# Substitutions in a minibinder against an acyl-CoA thioester hydrolase

Our target is an acyl-CoA thioester hydrolase from Pseudomonadota.

Target sequence: MPIPSRATRTIITPRVSETDGCGHINNTTLPVWFEAGRRRIFEAITPSMNFSDWKLSLVEMNVSFLKQIYLNADVEISTWVSKLGNKSLTIRETASQNGVICAKGAIVYVYFDYQAQQSLRIPDDVRVRLSGFVHEAVEESEK

Starting minibinder: RRSRALVIFLSNYPDGTDRSRPPVVELDGRRATVDVTRTPDGLRLRVRLPRRNGSQVIVAVRFAQRDGTLSDPVALRRVRV

Predicted structure:
């Protein structure tokens, strides 16, 4: 699985409240962890982190659940931008425990003006701030 | 008619999921109308988002379980509408 070596890493220590009572992490927790992993990308796009300045519109997401996640070890979230387009970006993310990938996600955002209700070209200053998160991964053909 | 659609692709579901029944999508805890298409890799769910008002909507999925129940909701993300 080609996680870029310089992907952003976020370490999550699972909490008892995040389990299903059998020691497995509840699937309801995973999106919260993935969102925590995106924080630095969000800040690169919207440095104020005020929703009045928010420019991201979610248009597509992919979620794959591969293996159970357990309470007894930390989880490493890996996050990167796999495609930076003119008006959009694709963020890929994985959750790993003990070196094993347990879940994967891919999110497509469009850069969007919510007041005008229209997509925008990603500004050059935003592109510069995003550049450190952009990593081209080798992928198999998809449908 | 200012609402937007969100497309969700699901594959490799959690253990215990009854893949023969489509998941339920909720917006802020309320069941949403979903266009479901099977793909070779899983399911494609198309969900109409509510009209713009600047607030966030929590999009969640409940998976059908083999015991006949629905799972607890899995919050996939917060979406600004």
């Amino acid at each position: 699985m080609p996680i870029p070596s310089r992907a952003t890493r976020t370490i999550i220590t699972p909490r008892v409240s995040e389990t299903d009572g059998c020691g497995h992490i509840n699937n309801t927790t995973l999106p919260v962890w993935f969102e925590a992993g995106r924080r630095r990308i969000f800040e690169a796009i919207t440095p104020s982190m005020n929703f009045s300045d928010w420019k991201l519109s979610l248009v597509e997401m992919n979620v794959s659940f591969l293996k159970q996640i357990y309470l007894n070890a930390d989880v490493e979230i890996s996050t990167w931008v796999s495609k930076l387009g003119n008006k959009s970006l694709t963020i890929r993310e994985t959750a790993s425990q003990n070196g094993v990938i347990c879940a994967k996600g891919a999110i497509v955002y469009v850069y969007f003006d919510y007041q005008a209700q229209q997509s925008l070209r990603i500004p050059d200053d935003v592109r510069v701030r995003l550049s450190g998160f952009v990593h081209e991964a080798v992928e198999e053909s998809e449908k | 008619r200012r609402s937007r659609a969100l497309v969700i692709f699901l594959s490799n579901y959690p253990d215990g999921t009854d893949r023969s029944r489509p998941p339920v999508v909720e917006l802020d805890g309320r069941r949403a109308t979903v266009d479901v298409t099977r793909t070779p890799d899983g399911l494609r769910l198309r969900v109409r988002l509510p009209r713009r008002n600047g607030s966030q909507v929590i999009v969640a999925v409940r998976f059908a379980q083999r015991d006949g129940t629905l799972s607890d909701p899995v919050a996939l993300r917060r979406v600004r509408v």

Every structure we look at is computed, and every change in binding is a model's prediction of how good a variant's interface is, with nothing measured.

## Trial 1: Asn12Arg/Gln65Met

We begin with Asn12Arg/Gln65Met, which is predicted to weaken binding. The binder's Asn12 sits in a loop against the target's Phe65 and Leu66, while its Gln65, also in a loop, has no lasting contact. The variant cannot be placed with confidence. A long, charged arginine may fit poorly beside those hydrophobic residues, but either substitution could be responsible. The starting design remains the current lead.

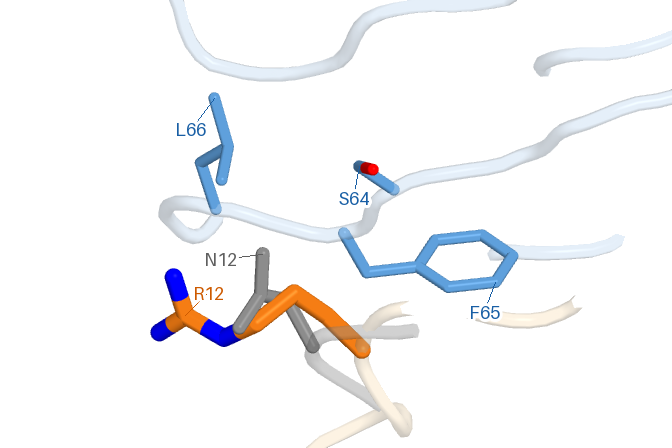
Asn12Arg near the target's Ser64, Phe65 and Leu66, with the old side chain in gray, the new one in orange and target residues in blue. These views use one predicted model apiece and draw its polar contacts as dashes; the text follows the consensus of the predictions, so the two can differ.

## Trial 2: Phe9His/Arg77Leu

With Phe9His/Arg77Leu, predicted binding is essentially unchanged, so we keep the current lead. Position 9, in the binder's first strand, forms backbone hydrogen bonds with the target's Met61 and Val63. Histidine preserves these, still lies against Asn62, and adds packing and a hydrogen bond with Glu60.

In the binder's sixth strand, Arg77 forms a salt bridge with the target's Glu35 and a hydrogen bond with Tyr109, but sits near the like charge of Arg38. Leucine gives all that up, keeping contact with Met61 and adding Leu58. Gains and losses may simply cancel.

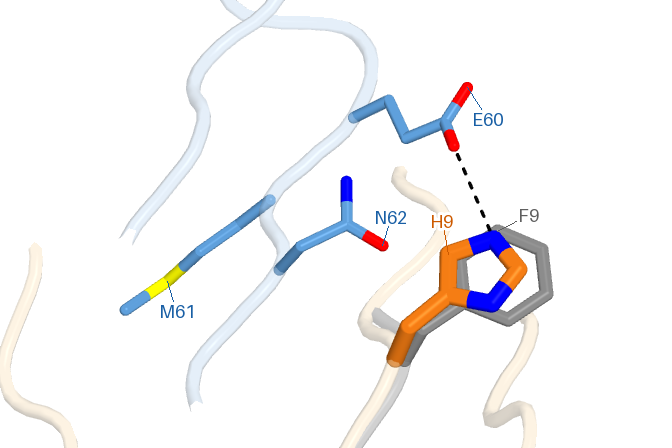
Phe9His beside the target's Glu60, Met61 and Asn62.

## Trial 3: Ala75Gln

Ala75Gln reduces predicted binding and is dropped. This sixth-strand alanine only grazes Pro31, in a target helix, and with glutamine the model finds no reliable pose. Perhaps the longer side chain is hard to accommodate in this arrangement.

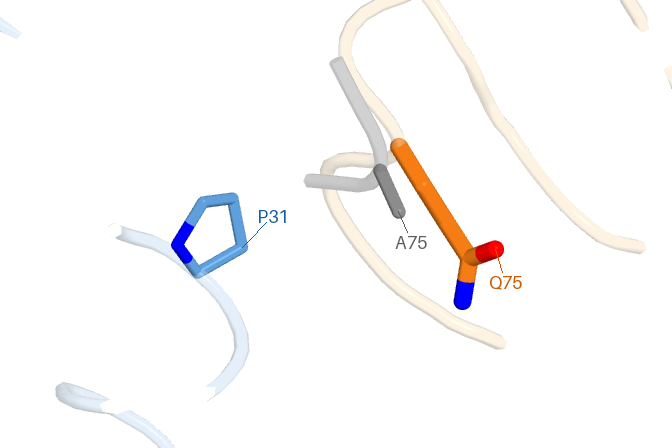
Ala75Gln and the target's Pro31.

## Trial 4: Pro14His/Pro73Ala

Pro14His/Pro73Ala is predicted to weaken binding greatly. Both prolines lie in binder loops: Pro14 rests against the target's Asn27 and Phe65, and Pro73 brushes Thr28. Proline restricts the backbone, so removing both may loosen the loops, though the variant's placement is too uncertain to tell. Both prolines stay.

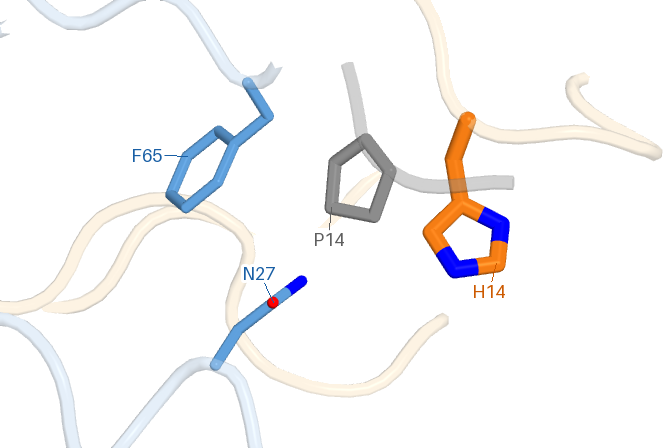
Pro14His near the target's Asn27 and Phe65.

## Trial 5: Pro14Ser/Arg52His

Predicted binding also falls sharply with Pro14Ser/Arg52His, and we set it aside. Serine replaces the ring that meets the target's Asn27 and Phe65, while the binder's loop residue Arg52 has no steady contact to lose. No dependable pose emerges. Pro14 is shared with the previous trial, which suggests it matters here, but it has not been changed alone.

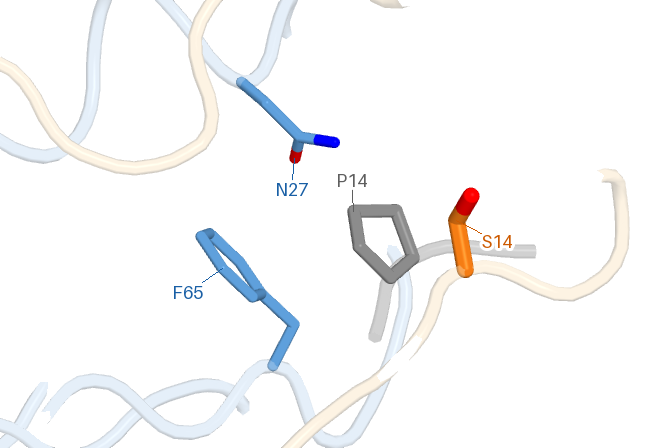
Pro14Ser, overlaid on the current lead's pose, with the target's Asn27 and Phe65.

## Trial 6: Val74Asn

For Val74Asn, predicted binding is reduced, and we keep valine. This residue in the binder's sixth strand lies against the target's Asn27, and the variant has no well-defined position on the target. Valine's branched side chain favors a strand, whereas asparagine is polar and less suited to one, so both shape and packing may suffer.

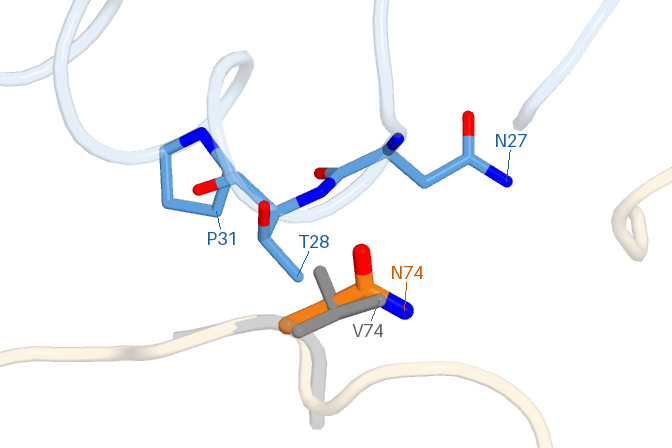
Val74Asn, overlaid on the current lead's pose, with the target's Asn27, Thr28 and Pro31.

## Trial 7: Leu10Met/Arg52Tyr

Leu10Met/Arg52Tyr brings a large drop in predicted binding, leaving the current lead in place. Leu10, in the binder's first strand, makes only glancing contact with the target's Val63, and Arg52 has no persistent partner. The variant's pose is uncertain, and those sparse contacts do not explain the loss.

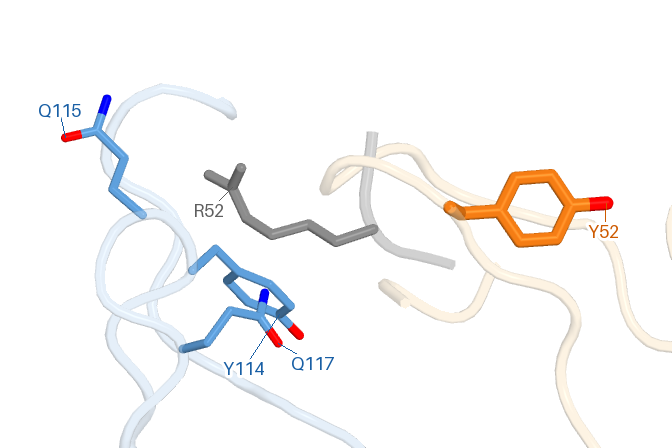
Arg52Tyr, overlaid on the current lead's pose, with the target's Tyr114, Gln115 and Gln117.

## Trial 8: Leu76Val

Leu76Val is predicted to strengthen binding, and the variant becomes the current lead. Both side chains, in the binder's sixth strand, just skim the target's Pro31. The gains appear elsewhere: the binder's Arg77 forms a salt bridge with the target's Glu93, and its Arg80 settles against Phe51. A smaller residue that favors strands may help this whole segment sit better.

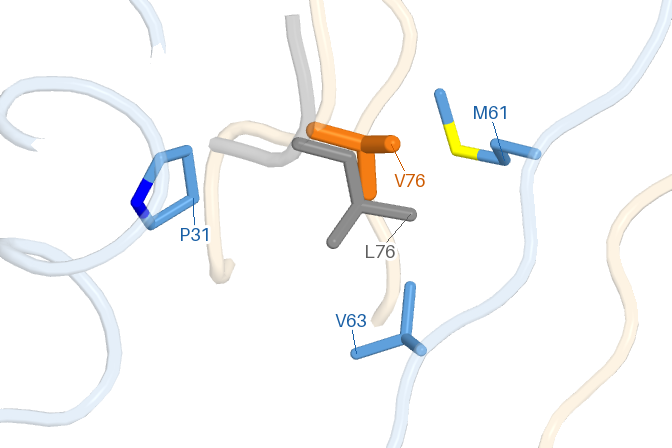
Leu76Val with the target's Pro31, Met61 and Val63.

## Trial 9: Arg4Tyr/Ile8Gly

With Arg4Tyr/Ile8Gly, predicted binding is greatly reduced, and neither is kept. The binder's loop residue Arg4 hydrogen-bonds to the target's Ser57 and leans on Phe112, while Ile8 contacts Met61. We get no trustworthy pose. Glycine removes a hydrophobic side chain and may destabilize the strand that pairs with the target, though the tyrosine could contribute too.

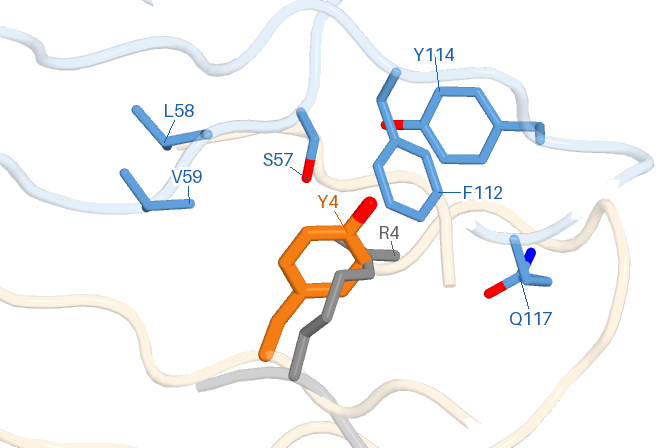
Arg4Tyr, overlaid on the current lead's pose, with the target's Ser57, Leu58, Val59, Phe112, Tyr114 and Gln117.

## Trial 10: Ala75Gln

Ala75Gln, now alongside Val76, is predicted to weaken binding severely and is again dropped. The alanine still only brushes the target's Pro31, and the glutamine variant again lacks a convincing pose. Shrinking the neighboring side chain is evidently not enough to accommodate it.

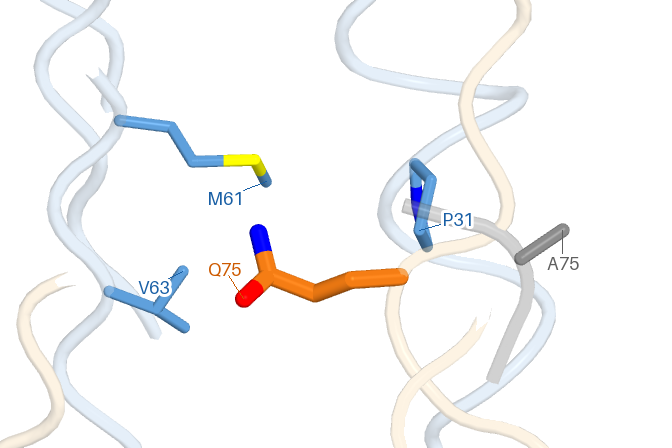
Ala75Gln with the target's Pro31, Met61 and Val63.

## Trial 11: Leu10Met/Arg80Val

Leu10Met/Arg80Val lowers predicted binding steeply, so the current lead stands. The binder's Leu10 now sits against the target's Val63. Its Arg80, in the sixth strand, lies among the target's aromatic Phe51, Trp54 and Tyr114 and hydrogen-bonds to the backbones of Phe51 and Trp54.

Valine can neither reach as far nor make those side-chain hydrogen bonds, and the variant is not confidently placed. Still, Leu10Met also accompanied a large predicted loss earlier, so we cannot blame position 80 alone.

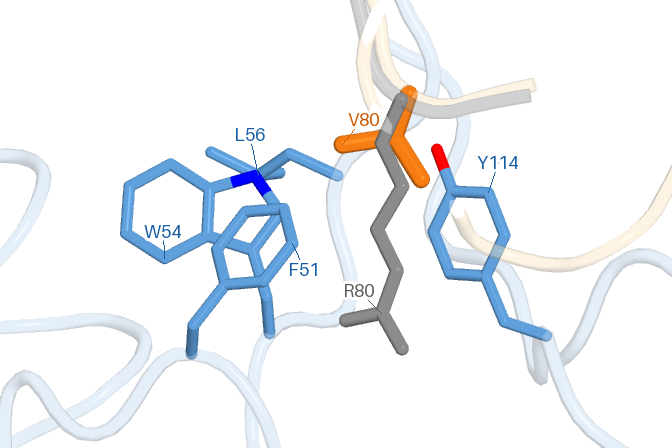
Arg80Val, overlaid on the current lead's pose, with the target's Phe51, Trp54, Leu56 and Tyr114.

## Trial 12: Ile8Val

Ile8Val is predicted to weaken binding, and isoleucine stays. Valine still touches the target's Met61, but farther along the binder's first strand, Phe9 loses its packing against the target's Glu60 and Leu10 loses Val63. Removing a single carbon may be enough to alter how the strand sits.

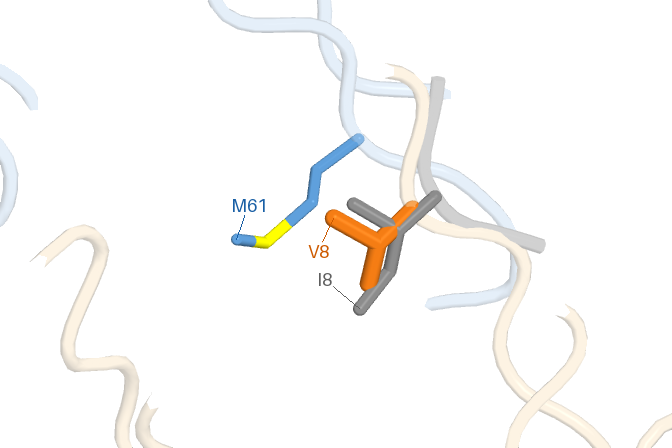
Ile8Val beside the target's Met61.

## Trial 13: Phe9Leu

Predicted binding is reduced by Phe9Leu, which we also leave behind. Leucine keeps the backbone bonds to the target's Met61 and Val63 and the packing on Glu60 and Asn62. However, the binder's Leu10 loses contact with Val63, and its Arg78 loses a salt bridge to the target's Glu35. A flat ring may suit this spot better, which would fit histidine being tolerated in the earlier pair.

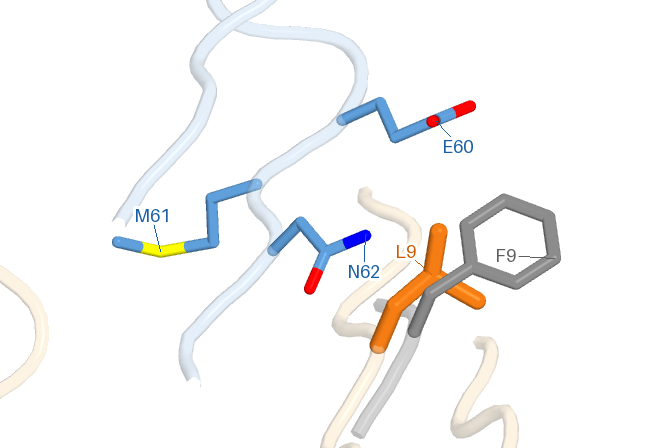
Phe9Leu beside the target's Glu60, Met61 and Asn62.

## Trial 14: Asn12Gly/Val79Gly

Asn12Gly/Val79Gly improves predicted binding, and we carry both forward in the current lead. Asn12 lies against the target's Ser64 and Phe65, whereas glycine only grazes Phe65. In the sixth strand, Val79's packing on the target's Leu58 gives way to hydrogen bonds from the Gly79 backbone to Trp54 and Tyr114.

The binder also shifts on the target. Its Ser11 gains packing on Ser64 and backbone pairing with Phe65, and its Arg77 is no longer close to the target's Arg38. In exchange, the binder's Arg4 loses its bond to Ser57 and its Val74 leaves Asn27. The glycines may let the backbone fit more closely, but we cannot separate their effects.

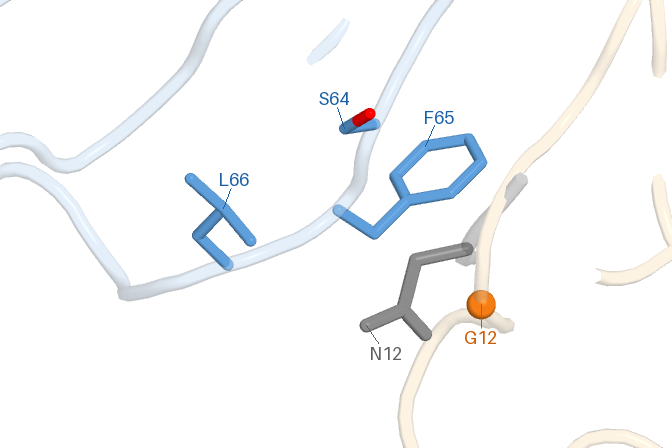
Asn12Gly with the target's Ser64, Phe65 and Leu66.

## Trial 15: Ala75Gln/Arg77Ala

Ala75Gln/Arg77Ala is predicted to strengthen binding greatly, and this variant takes over as the current lead. Where Ala75 hardly reaches the target's Pro31, glutamine packs against both Thr28 and Pro31. Arg77 by now only brushes the target's Glu35 and Leu58, and its alanine replacement rests on Met61.

The binder's Val74 regains Asn27, and its Ser11 trades packing on Ser64 for a hydrogen bond. Its Ile8 and Pro14 lose contact with Met61 and Phe65, respectively.

Notice that Ala75Gln alone reduced predicted binding in both earlier settings. Removing the bulky arginine may let the strand settle where glutamine fits, or the preceding shift may have made room. We can credit only the pair, in this background.

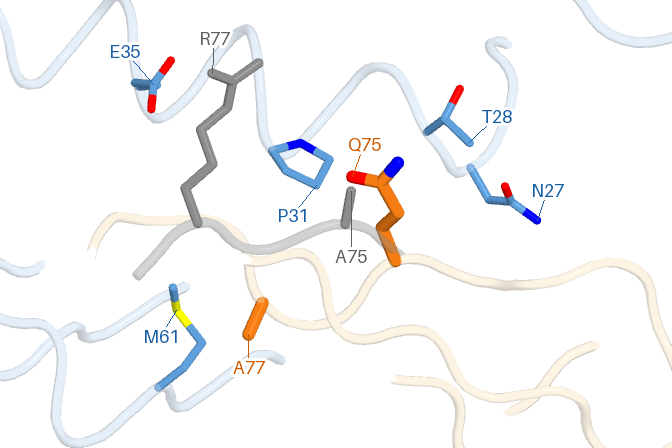
Ala75Gln/Arg77Ala with the target's Asn27, Thr28, Pro31, Glu35 and Met61.

## Trial 16: Ala5Gln/Arg80Thr

Ala5Gln/Arg80Thr leaves predicted binding about where it was, and we do not adopt it. At position 5, in the binder's first strand, either residue just skims the target's Val59. Thr80, like Arg80, packs against the target's Phe51 and Trp54 and pairs with the backbone of Leu58. In this pose, position 80 appears not to need arginine's length or charge.

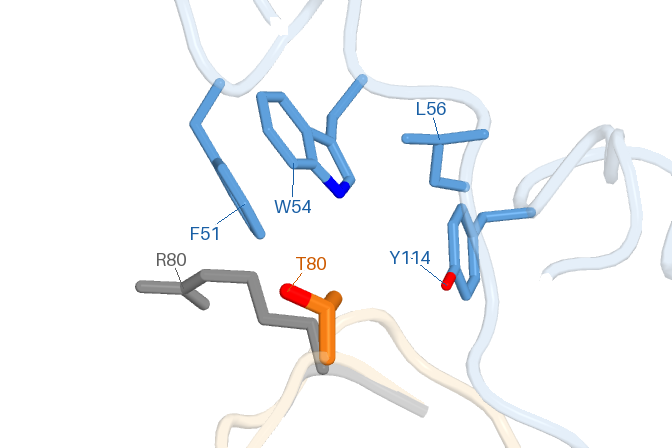
Arg80Thr with the target's Phe51, Trp54, Leu56 and Tyr114.

## Trial 17: Phe9Ser/Val81Met

Predicted binding is much reduced with Phe9Ser/Val81Met, so the current lead holds. Serine keeps the backbone pairing and the contact with the target's Asn62, even adding a hydrogen bond there, but no longer covers Glu60. Met81, like valine, touches the target's Leu58.

Elsewhere, the binder's Asp15 gains a hydrogen bond to the target's Gln68, but its Val74 loses Phe65 and its Arg78 loses Pro31 and Val32. This again fits a preference for a ring at position 9, although methionine may share the blame.

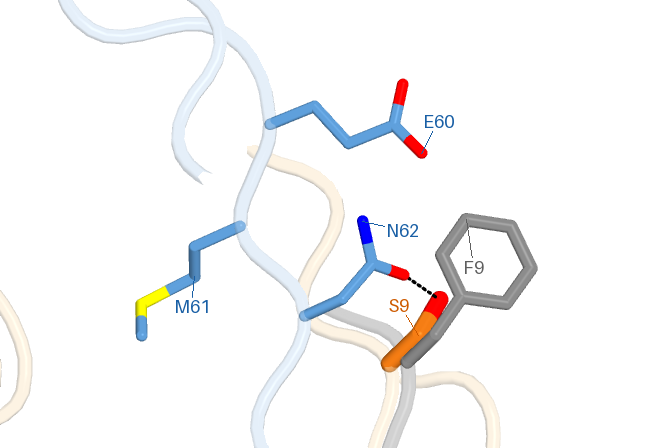
Phe9Ser beside the target's Glu60, Met61 and Asn62.

## What this target wants from a binder

The best design overall comes from trial 15 and carries Asn12Gly/Ala75Gln/Leu76Val/Arg77Ala/Val79Gly. Its interface is confidently modelled, and its predicted binding is far better than the starting design's.

Final sequence: RRSRALVIFLSGYPDGTDRSRPPVVELDGRRATVDVTRTPDGLRLRVRLPRRNGSQVIVAVRFAQRDGTLSDPVQVARGRV

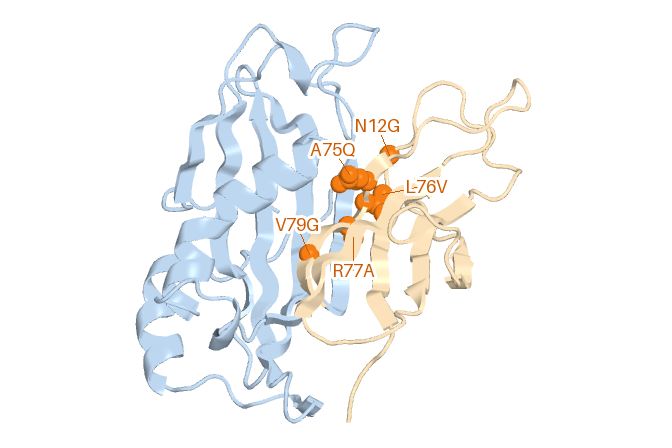
The final complex, with the target in pale blue, the binder in pale orange and side chains that differ from the start as orange spheres.

The predictions favor, first, a strand that pairs with the target's own. The binder's Val7, Phe9 and Ser11 form backbone hydrogen bonds along the target's Val59, Met61, Val63 and Phe65. Position 9 seems to prefer a flat ring over Glu60 and Asn62, and the small hydroxyl side chain of Ser11 bonds to Ser64. Hydrophobic leucines flank this pairing, with Leu6 on the target's Leu58 and Val59, and Leu10 on Phe65.

Second, they favor compact side chains through much of the binder's sixth strand: Val74 on the target's Asn27 and Phe65, Val76 on Val63, Ala77 on Met61, and Val81 on Leu58. The longer Gln75 and Arg78 reach the target's helix around Pro31, though glutamine is favored only alongside Ala77 and the glycines at 12 and 79. Position 80 can be arginine or threonine in this pose, meeting the target's Phe51 and Trp54 and pairing with Leu58. From a loop, the binder's Arg52 now hydrogen-bonds to the target's Ser57, Leu58 and Gln117.

The predictions argue against shrinking the binder's Ile8, removing the ring at 9, or putting asparagine at 74. Changes to its Leu10, Pro14 and Arg52 also deserve caution, although each was tried only in pairs. Across these models, close backbone pairing and side chains that fit together appear to count for more than adding a polar contact.